# Residue swaps in a nanobody against a PqqD family protein

The target is a PqqD family protein from Pseudonocardiaceae, possibly a single domain of it.

Target sequence: MEHTIPLRRADVRTRRYRGVLVIATSERAFELNEEAEFVFRAIDGAATVHDIAARLADRYRYALLDAIADTWALVEALAERNVVVTAPGQAGATSSYGWTSPSAL

Starting nanobody, numbered sequentially rather than by an antibody scheme: QVQLQESGGGLVQAGGSLRLSCTASGRTTSLYVIGWFRQAPGKDREFVAAIRWGGGSTDNAGSVKGRFTISRDNAKNTVYLQMNSLKPEDTAVYYCAARDYFIYDARGGYAYWGQGTQVTVSS

This is the structural model for those sequences.
Amino acid sequence: MEHTIPLRRADVRTRRYRGVLVIATSERAFELNEEAEFVFRAIDGAATVHDIAARLADRYRYALLDAIADTWALVEALAERNVVVTAPGQAGATSSYGWTSPSAL
Amino acid sequence: QVQLQESGGGLVQAGGSLRLSCTASGRTTSLYVIGWFRQAPGKDREFVAAIRWGGGSTDNAGSVKGRFTISRDNAKNTVYLQMNSLKPEDTAVYYCAARDYFIYDARGGYAYWGQGTQVTVSS
């Protein structure tokens, strides 16, 4: 699954509240800690889980294979919370359909 | 929402070994680091060891490096601390703690804590 390209869902809103990134979906709002924010900000519709994990491994100084497992687990947790999609059928032409990057408040 | 339960503490002679367990229950899917801290009487709580849940990378405090080994069994939602070559200065209450991606904590990011288990190393 490290070749999967995660995409942020279009209906996700973000803001920064007291220094903390907060994500709102249609059902819930929740905080991201610093490591989760690092991964979330790397989700741009082009980077694979492997690409994101390489950045995570470099930032936190640990083995790439372990960072791939960690990154995949976080992407699945975000997908479970309706924050991202992991559809392998996302063609490049549709990867940025109406999609907007989160903005800070 | 998440409960952490330590077990395996007790009394052991210096030079001996002890294995601590920490079992996580509840909504555990966003936990990504489980670690051990300890607090001796009259001292600040200090980091002992931690393991990443997904890939299994570990980090150990210098004071226990080479003597303590942290490991995991993801099927049982359990983390182990194997403590070898124990010294009287290892006497403390040992706490299991977990980091959660979706709970921010400005002080270090361990959102959940167990009640602790006493380890006593006699000379």

Structures and outcomes alike are computed, not measured: every change in binding reported here reflects how a structure prediction model scored the interface of that variant.

## G55S/I103V

The first candidate made two swaps in the starting nanobody, which served as the first template. Gly55, in CDR2, made a backbone hydrogen bond to the target's Asp70. Ile103, in CDR3, only grazed the target's Glu31 and Asn33.

Computed binding went up, and the pair was carried into the template. Ser55 now hydrogen-bonded to and packed against target Asp66, while Val103 grazed the same two residues as before. Nearby, the binder's Arg52 gave up its salt bridge with target Glu35 but packed on Asp66, and the side chain of Tyr101 picked up a hydrogen bond to the backbone of Asp70. A small polar side chain probably suits the acidic Asp66, though the two swaps came together and neither can claim the gain alone.

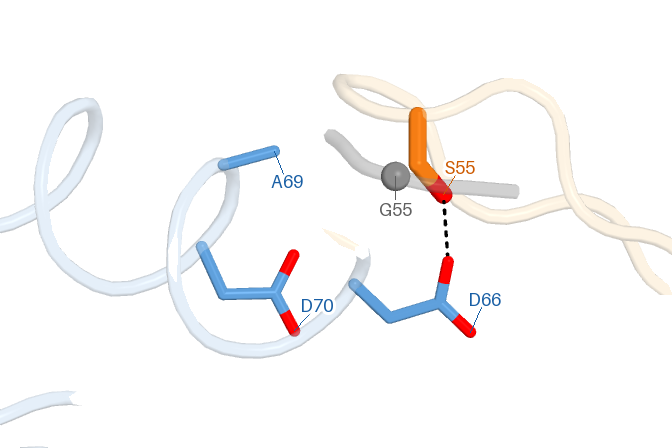
Close-up of G55S, with the old side chain in gray, the new one in orange and target residues Asp66, Ala69 and Asp70 in blue. These views use one predicted model apiece and draw its polar contacts as dashes; the description keeps to bonds found in a majority of the models.

## S55N/R99Y

This candidate changed the new Ser55, with its contacts to target Asp66, to the larger Asn. It also replaced Arg99, a CDR3 residue lying lightly against target Glu35, with Tyr.

Computed binding went down sharply, so the template kept Ser55 and Arg99. The model could not place either new side chain with confidence, leaving no new contacts to interpret. Losing a positive charge beside Glu35 may have hurt, but the extra size of Asn55 is an equally open explanation.

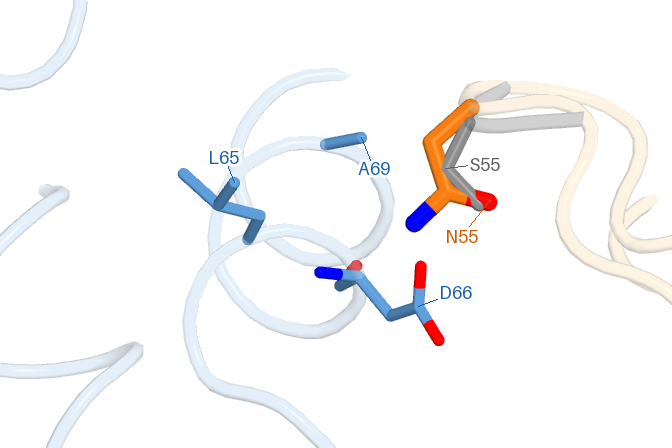
Close-up of S55N, laid onto the earlier design's pose, with target residues Leu65, Asp66 and Ala69.

## F102L

Phe102, in CDR3, packed across a broad greasy patch of the target: Phe30, Leu32, Leu74, Ala77 and Leu78, plus the side of Arg81. The next candidate swapped it for Leu, which is also hydrophobic but smaller and not aromatic.

Computed binding went down, and Phe102 stayed. Leu102 packed only on Phe30 and Arg81. The binder's Thr29 and Ser30 gained hydrogen bonds to target Arg81, and Thr29 also packed on Glu80, but Tyr104 lost its backbone hydrogen bond to Glu31 and Arg52 no longer packed on Asp66. The likely reason is size: Leu is too small to cover what Phe covered.

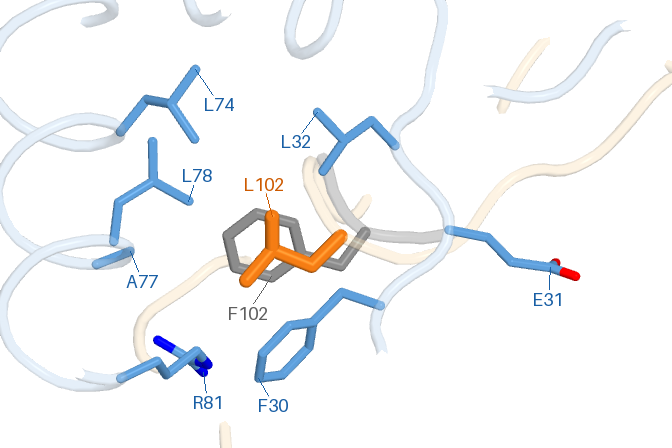
Close-up of F102L, with target residues Phe30, Glu31, Leu32, Leu74, Ala77, Leu78 and Arg81.

## R52K

Arg52, in CDR2, formed salt bridges with target Asp66 and Asp70 and packed on Tyr62 and Asp66. The swap to Lys kept the positive charge and changed the group that carries it.

Computed binding went down; the template held on to Arg52. Lys52 still found acidic partners, Glu35 and Asp70, and hydrogen-bonded to Tyr62, but the whole pose shifted. Hydrogen bonds from Tyr32 to Asn33, from the Ser55 side chain to Asp66 and from the Tyr101 side chain to the backbone of Asp70 all disappeared. New contacts from Thr29 to Glu80 and Arg81, and from the backbone of Ser55 to Asp70, did not make up for them. Positive charge alone seems not to be enough here; the larger charged group of Arg probably serves better.

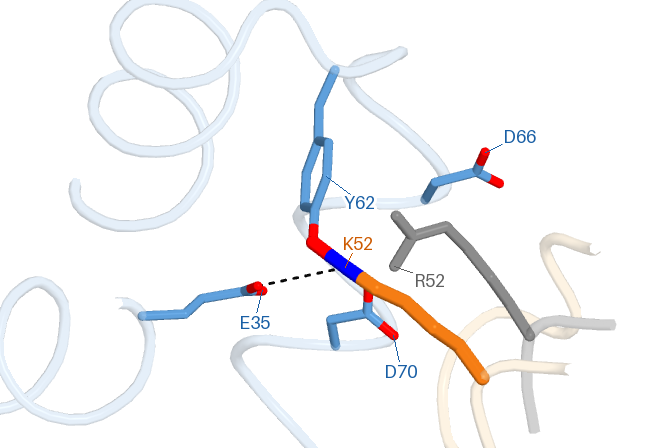
Close-up of R52K, with target residues Glu35, Tyr62, Asp66 and Asp70.

## Y101D

Tyr101, in CDR3, paired backbone to backbone with target Asn33, packed on Ala36 and Leu74, and used its side chain to hydrogen-bond to the backbone of Asp70. This candidate put Asp there.

Computed binding went down sharply, and Tyr101 remained. Asp101 had no reliable placement. The simplest inference is that a short, charged side chain cannot replace an aromatic ring against Ala36 and Leu74.

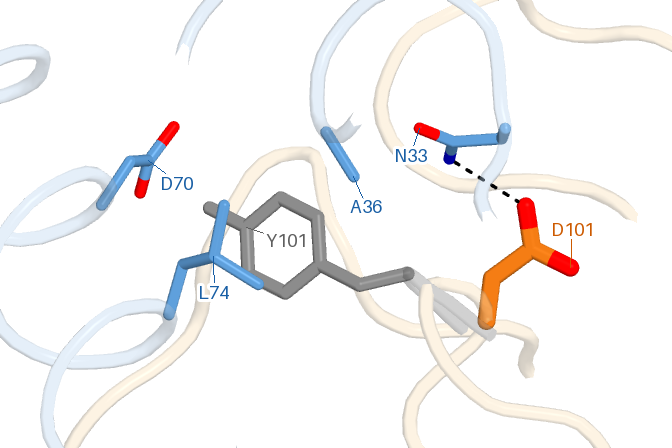
Close-up of Y101D, with target residues Asn33, Ala36, Asp70 and Leu74.

## F102Y

Back at Phe102, with its wide hydrophobic footprint, the swap to Tyr kept the ring and added one hydroxyl.

That small addition came with a sharp fall in computed binding, and the template was left alone. The model gave no trustworthy position for Tyr102. A polar group is probably unwelcome among Leu32, Leu74, Ala77 and Leu78.

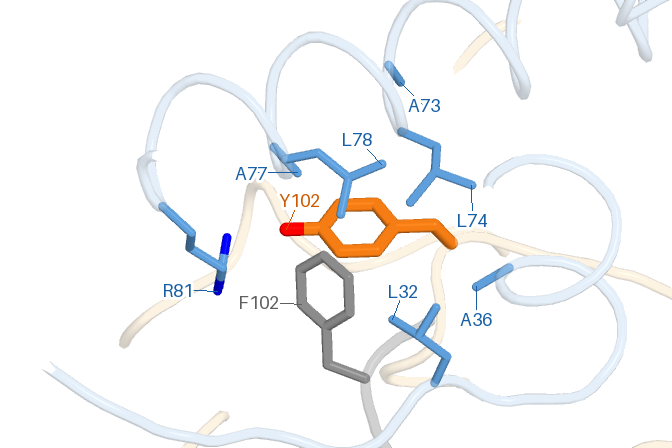
Close-up of F102Y, laid onto the earlier design's pose, with target residues Leu32, Ala36, Ala73, Leu74, Ala77, Leu78 and Arg81.

## Y104A

Tyr104, in CDR3, packed on target Val20 and made a backbone hydrogen bond to Glu31. The swap to Ala removed nearly all of its side chain.

Computed binding went up, and Ala104 joined the template. Ala104 packed on both Val20 and Glu31 and kept the backbone hydrogen bond. Since that bond does not depend on the side chain, the bulk of Tyr was probably dispensable here.

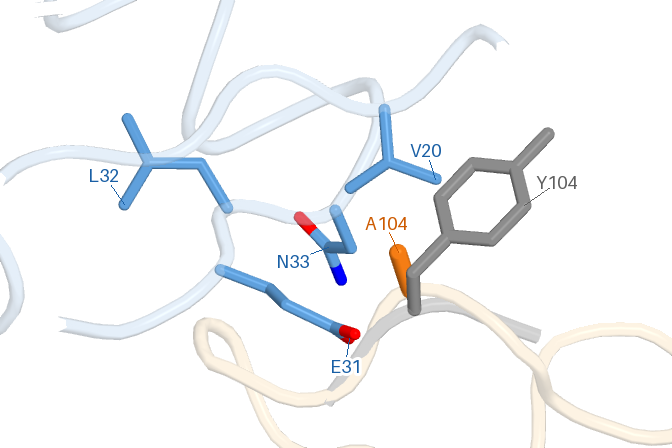
Close-up of Y104A, with target residues Val20, Glu31, Leu32 and Asn33.

## S30R/Y101K

One swap turned Ser30, a CDR1 residue just grazing target Arg81, into Arg. The other turned Tyr101, with its contacts to Asn33, Ala36, Leu74 and Asp70, into Lys.

Computed binding went down sharply, and neither swap was kept. Neither side chain settled into a confident position. Arg30 would bring like charge towards Arg81, while Lys101 gives up the aromatic ring; the pair cannot be untangled, although Y101D had fallen just as hard by itself.

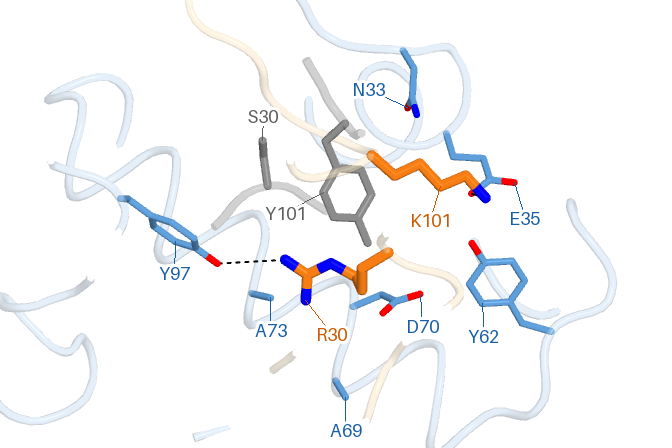
Close-up of Y101K and S30R, with target residues Asn33, Glu35, Tyr62, Ala69, Asp70, Ala73 and Tyr97.

## F102Q/V103T

Here Phe102, still spread over the greasy patch from Phe30 to Arg81, became Gln. Val103, grazing Glu31 and Asn33, became Thr.

The result was a steep drop in computed binding, with no reliable placement for either residue, and the template did not change. Gln is polar, which probably suits that hydrophobic surface poorly, but the contribution of Thr103 cannot be separated out.

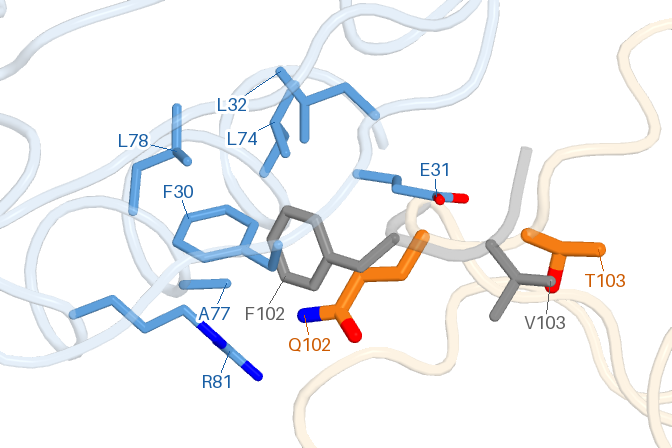
Close-up of F102Q and V103T, with target residues Phe30, Glu31, Leu32, Leu74, Ala77, Leu78 and Arg81.

## S30D/Y101N

This candidate reversed the charge tried at position 30, placing Asp where Ser30 grazed target Arg81. Alongside it, Tyr101 became Asn, a small polar residue.

Computed binding again went down sharply, and both original residues stayed. The model was unsure of both new side chains. An acid near Arg81 looks favorable on paper, yet it did not rescue the pair; losing the ring at 101 is a plausible cause, not an isolated one.

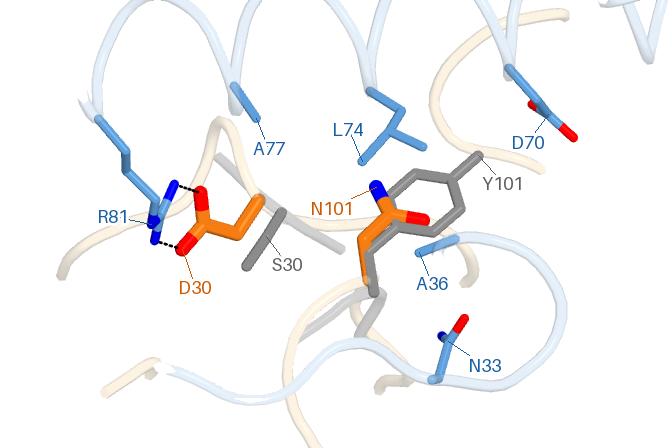
Close-up of Y101N and S30D, with target residues Asn33, Ala36, Asp70, Leu74, Ala77 and Arg81.

## F102L with Ala104 in place

The Leu swap at Phe102 came round again, now on a template carrying Ala104. Phe102 had the same hydrophobic contacts as before.

Computed binding went down, and Phe102 stayed once more. Leu102 packed on Arg81 alone. Thr29 gained contacts with Glu80 and Arg81, and Tyr101 packed on Asp70, but Ala104 lost its backbone hydrogen bond to Glu31. As before, Leu appears too small for the patch.

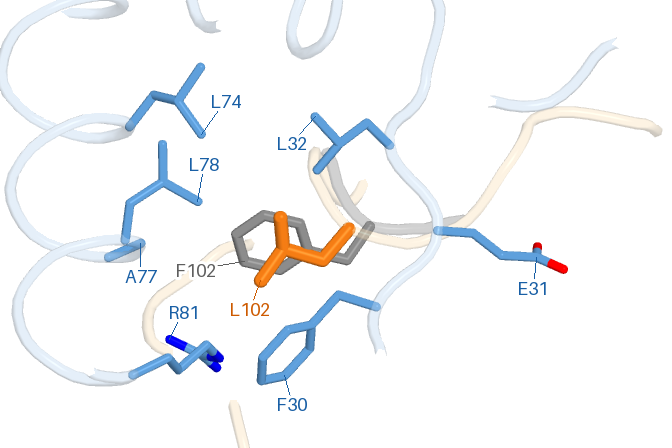
Close-up of F102L on the Ala104 template, with target residues Phe30, Glu31, Leu32, Leu74, Ala77, Leu78 and Arg81.

## S55I/Y101E

Ser55, hydrogen-bonded to target Asp66, became the hydrophobic Ile, and Tyr101 became Glu.

Computed binding went down sharply, leaving the template as it was. Neither replacement was placed with confidence. An Ile side chain cannot hydrogen-bond to Asp66, and Glu101 lacks the ring, so either swap could have contributed.

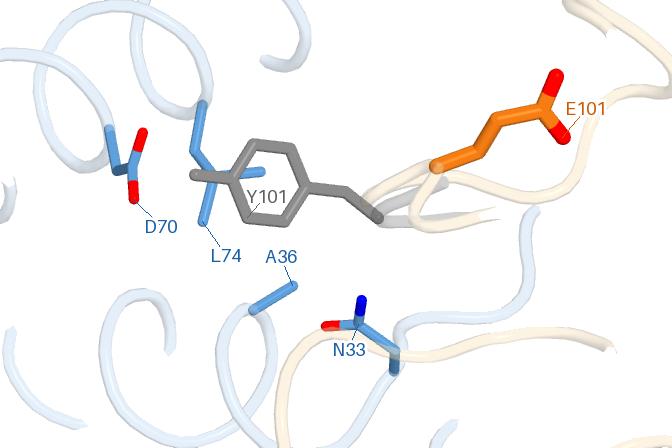
Close-up of Y101E, with target residues Asn33, Ala36, Asp70 and Leu74.

## G54S/Y101M

Gly54, in CDR2, lay lightly against target Ala69 and became Ser. Tyr101 became Met, a long hydrophobic side chain without a ring.

Another sharp fall in computed binding followed, and the template kept both residues. This time the contacts could be read. Ser54 packed on Ala69, and Met101 kept the backbone pairing with Asn33 and the packing on Leu74. Missing were the packing on Ala36 and the hydrogen bond to the backbone of Asp70, neither of which Met101 replaced.

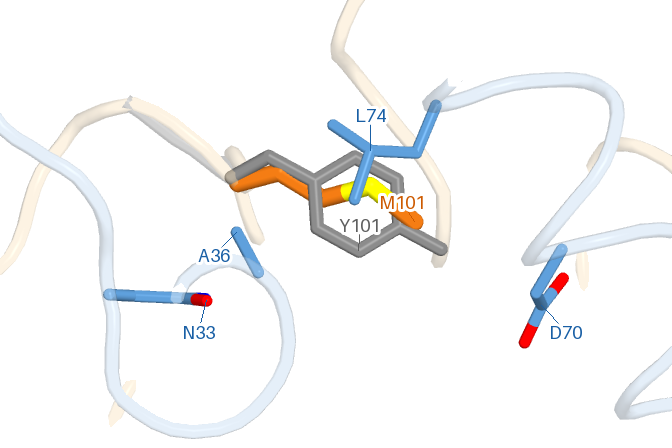
Close-up of Y101M, with target residues Asn33, Ala36, Asp70 and Leu74.

## Y101Q

Gln at 101, tried alone, offered a polar side chain that could still hydrogen-bond as Tyr101 did.

It could, and yet computed binding went down sharply, so Tyr101 stayed. Gln101 kept the backbone pairing with Asn33, the side-chain hydrogen bond to the backbone of Asp70 and the packing on Leu74. It lost Ala36, and the neighboring Asp100 lost its backbone hydrogen bond to Asn33. Hydrogen bonding evidently does not suffice; the missing aromatic ring is the likely reason.

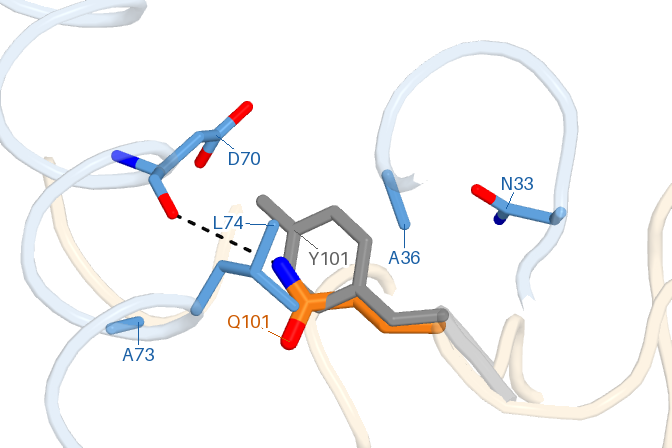
Close-up of Y101Q, with target residues Asn33, Ala36, Asp70, Ala73 and Leu74.

## R27W

Arg27, in CDR1, sat close to two target residues of the same charge, Arg28 and Arg81. The swap replaced it with the uncharged, aromatic Trp.

Computed binding went up, and Trp27 entered the template. Trp27 itself made no lasting contact with the target, but its neighbor Thr28 gained a hydrogen bond to Arg81. Relief from charge repulsion is the likeliest explanation.

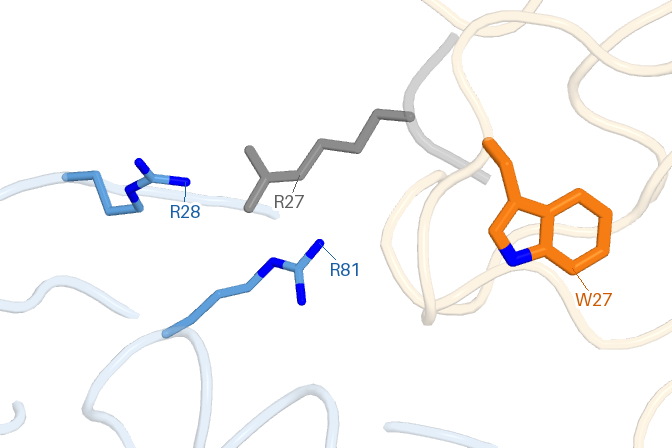
Close-up of R27W, with target residues Arg28 and Arg81.

## F102L/V103I

With Trp27 in place, Leu was put at 102 once more, this time with Val103 returned to the Ile of the starting nanobody. Phe102 still covered its full patch, and Val103 still grazed Glu31 and Asn33.

Computed binding went down, and neither swap was kept. Leu102 again packed only on Arg81, Ile103 touched its neighbors as lightly as Val had, and Ala104 lost its backbone hydrogen bond to Glu31. The smaller Leu probably explains much of this, given that it had fallen alone, but the share of Ile103 is unknown.

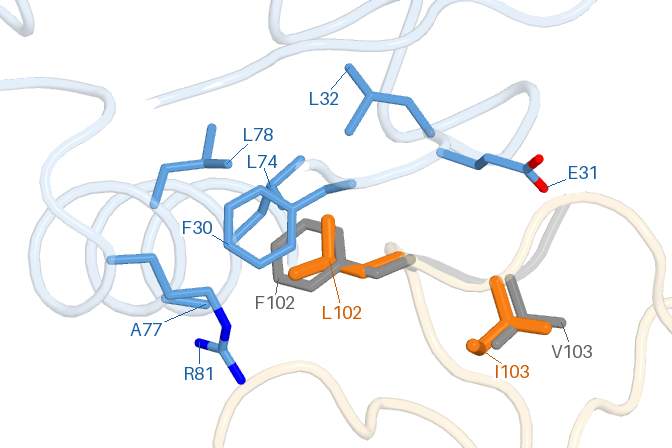
Close-up of F102L and V103I, with target residues Phe30, Glu31, Leu32, Leu74, Ala77, Leu78 and Arg81.

## S57Y/Y101I

Ser57, in CDR2, hydrogen-bonded to target Asp66 and became the much bulkier Tyr. Tyr101 became Ile.

Computed binding went down sharply, and the template stood. Tyr57 found no stable contact. Ile101 kept the backbone pairing with Asn33 and the packing on Leu74 but lost Ala36 and the hydrogen bond to the backbone of Asp70. Ser55 also lost its hydrogen bond to Asp66, and Arg52 its packing on Tyr62. Bulk at 57 and the missing ring at 101 are both credible causes.

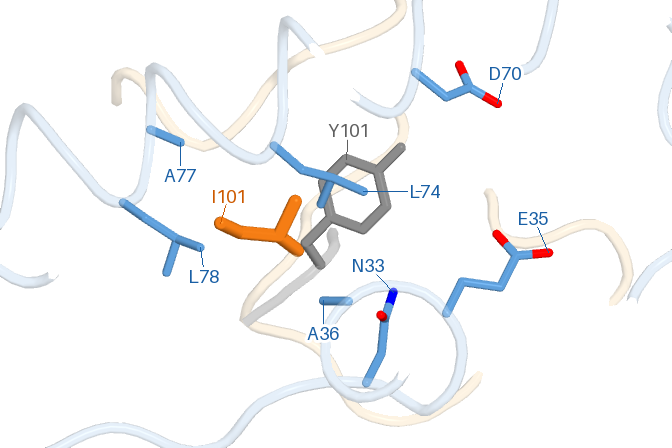
Close-up of Y101I, with target residues Asn33, Glu35, Ala36, Asp70, Leu74, Ala77 and Leu78.

## The final design

The best design overall is the last template, which carries R27W, G55S, I103V and Y104A. Its computed binding is far above that of the starting nanobody, and the model is confident of its interface.

Final nanobody sequence: QVQLQESGGGLVQAGGSLRLSCTASGWTTSLYVIGWFRQAPGKDREFVAAIRWGSGSTDNAGSVKGRFTISRDNAKNTVYLQMNSLKPEDTAVYYCAARDYFVADARGGYAYWGQGTQVTVSS

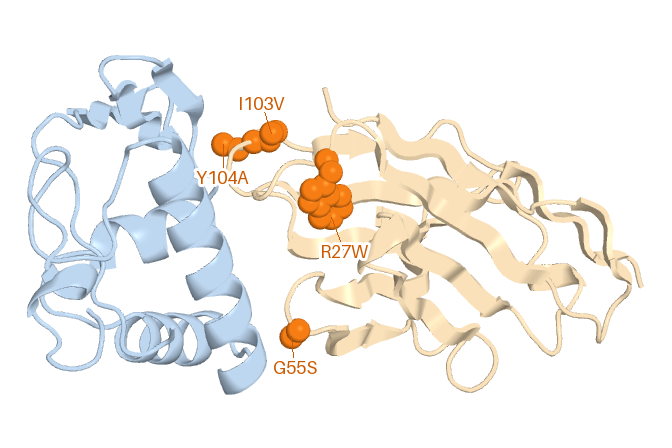
The whole final complex, with the target in pale blue, the binder in pale orange and the side chains that differ from the start as orange spheres.

## What this target wants from a binder

The predictions favor a large, purely hydrophobic aromatic at 102, covering the target's patch of Phe30, Leu32, Leu74, Ala77 and Leu78. Leu fell short each time, and the more polar Tyr and Gln fared worse still, Gln alongside a second swap.

They favor Tyr at 101 even more firmly. All seven replacements fell sharply, two of them, Asp and Gln, as single swaps. Keeping the backbone pairing with Asn33 was not enough, nor was keeping the hydrogen bond to Asp70.

Facing the acidic stretch around Asp66 and Asp70, the predictions favor Arg at 52 over Lys, and small Ser residues at 55 and 57. The case for the serines is softer, because every swap there was paired with another.

At 104 a small residue is favored, since the useful hydrogen bond to Glu31 comes from the backbone. Near the target's Arg28 and Arg81, positive charge at 27 is best avoided. Position 30 remains unsettled: both charges failed there, but only beside a change at Tyr101.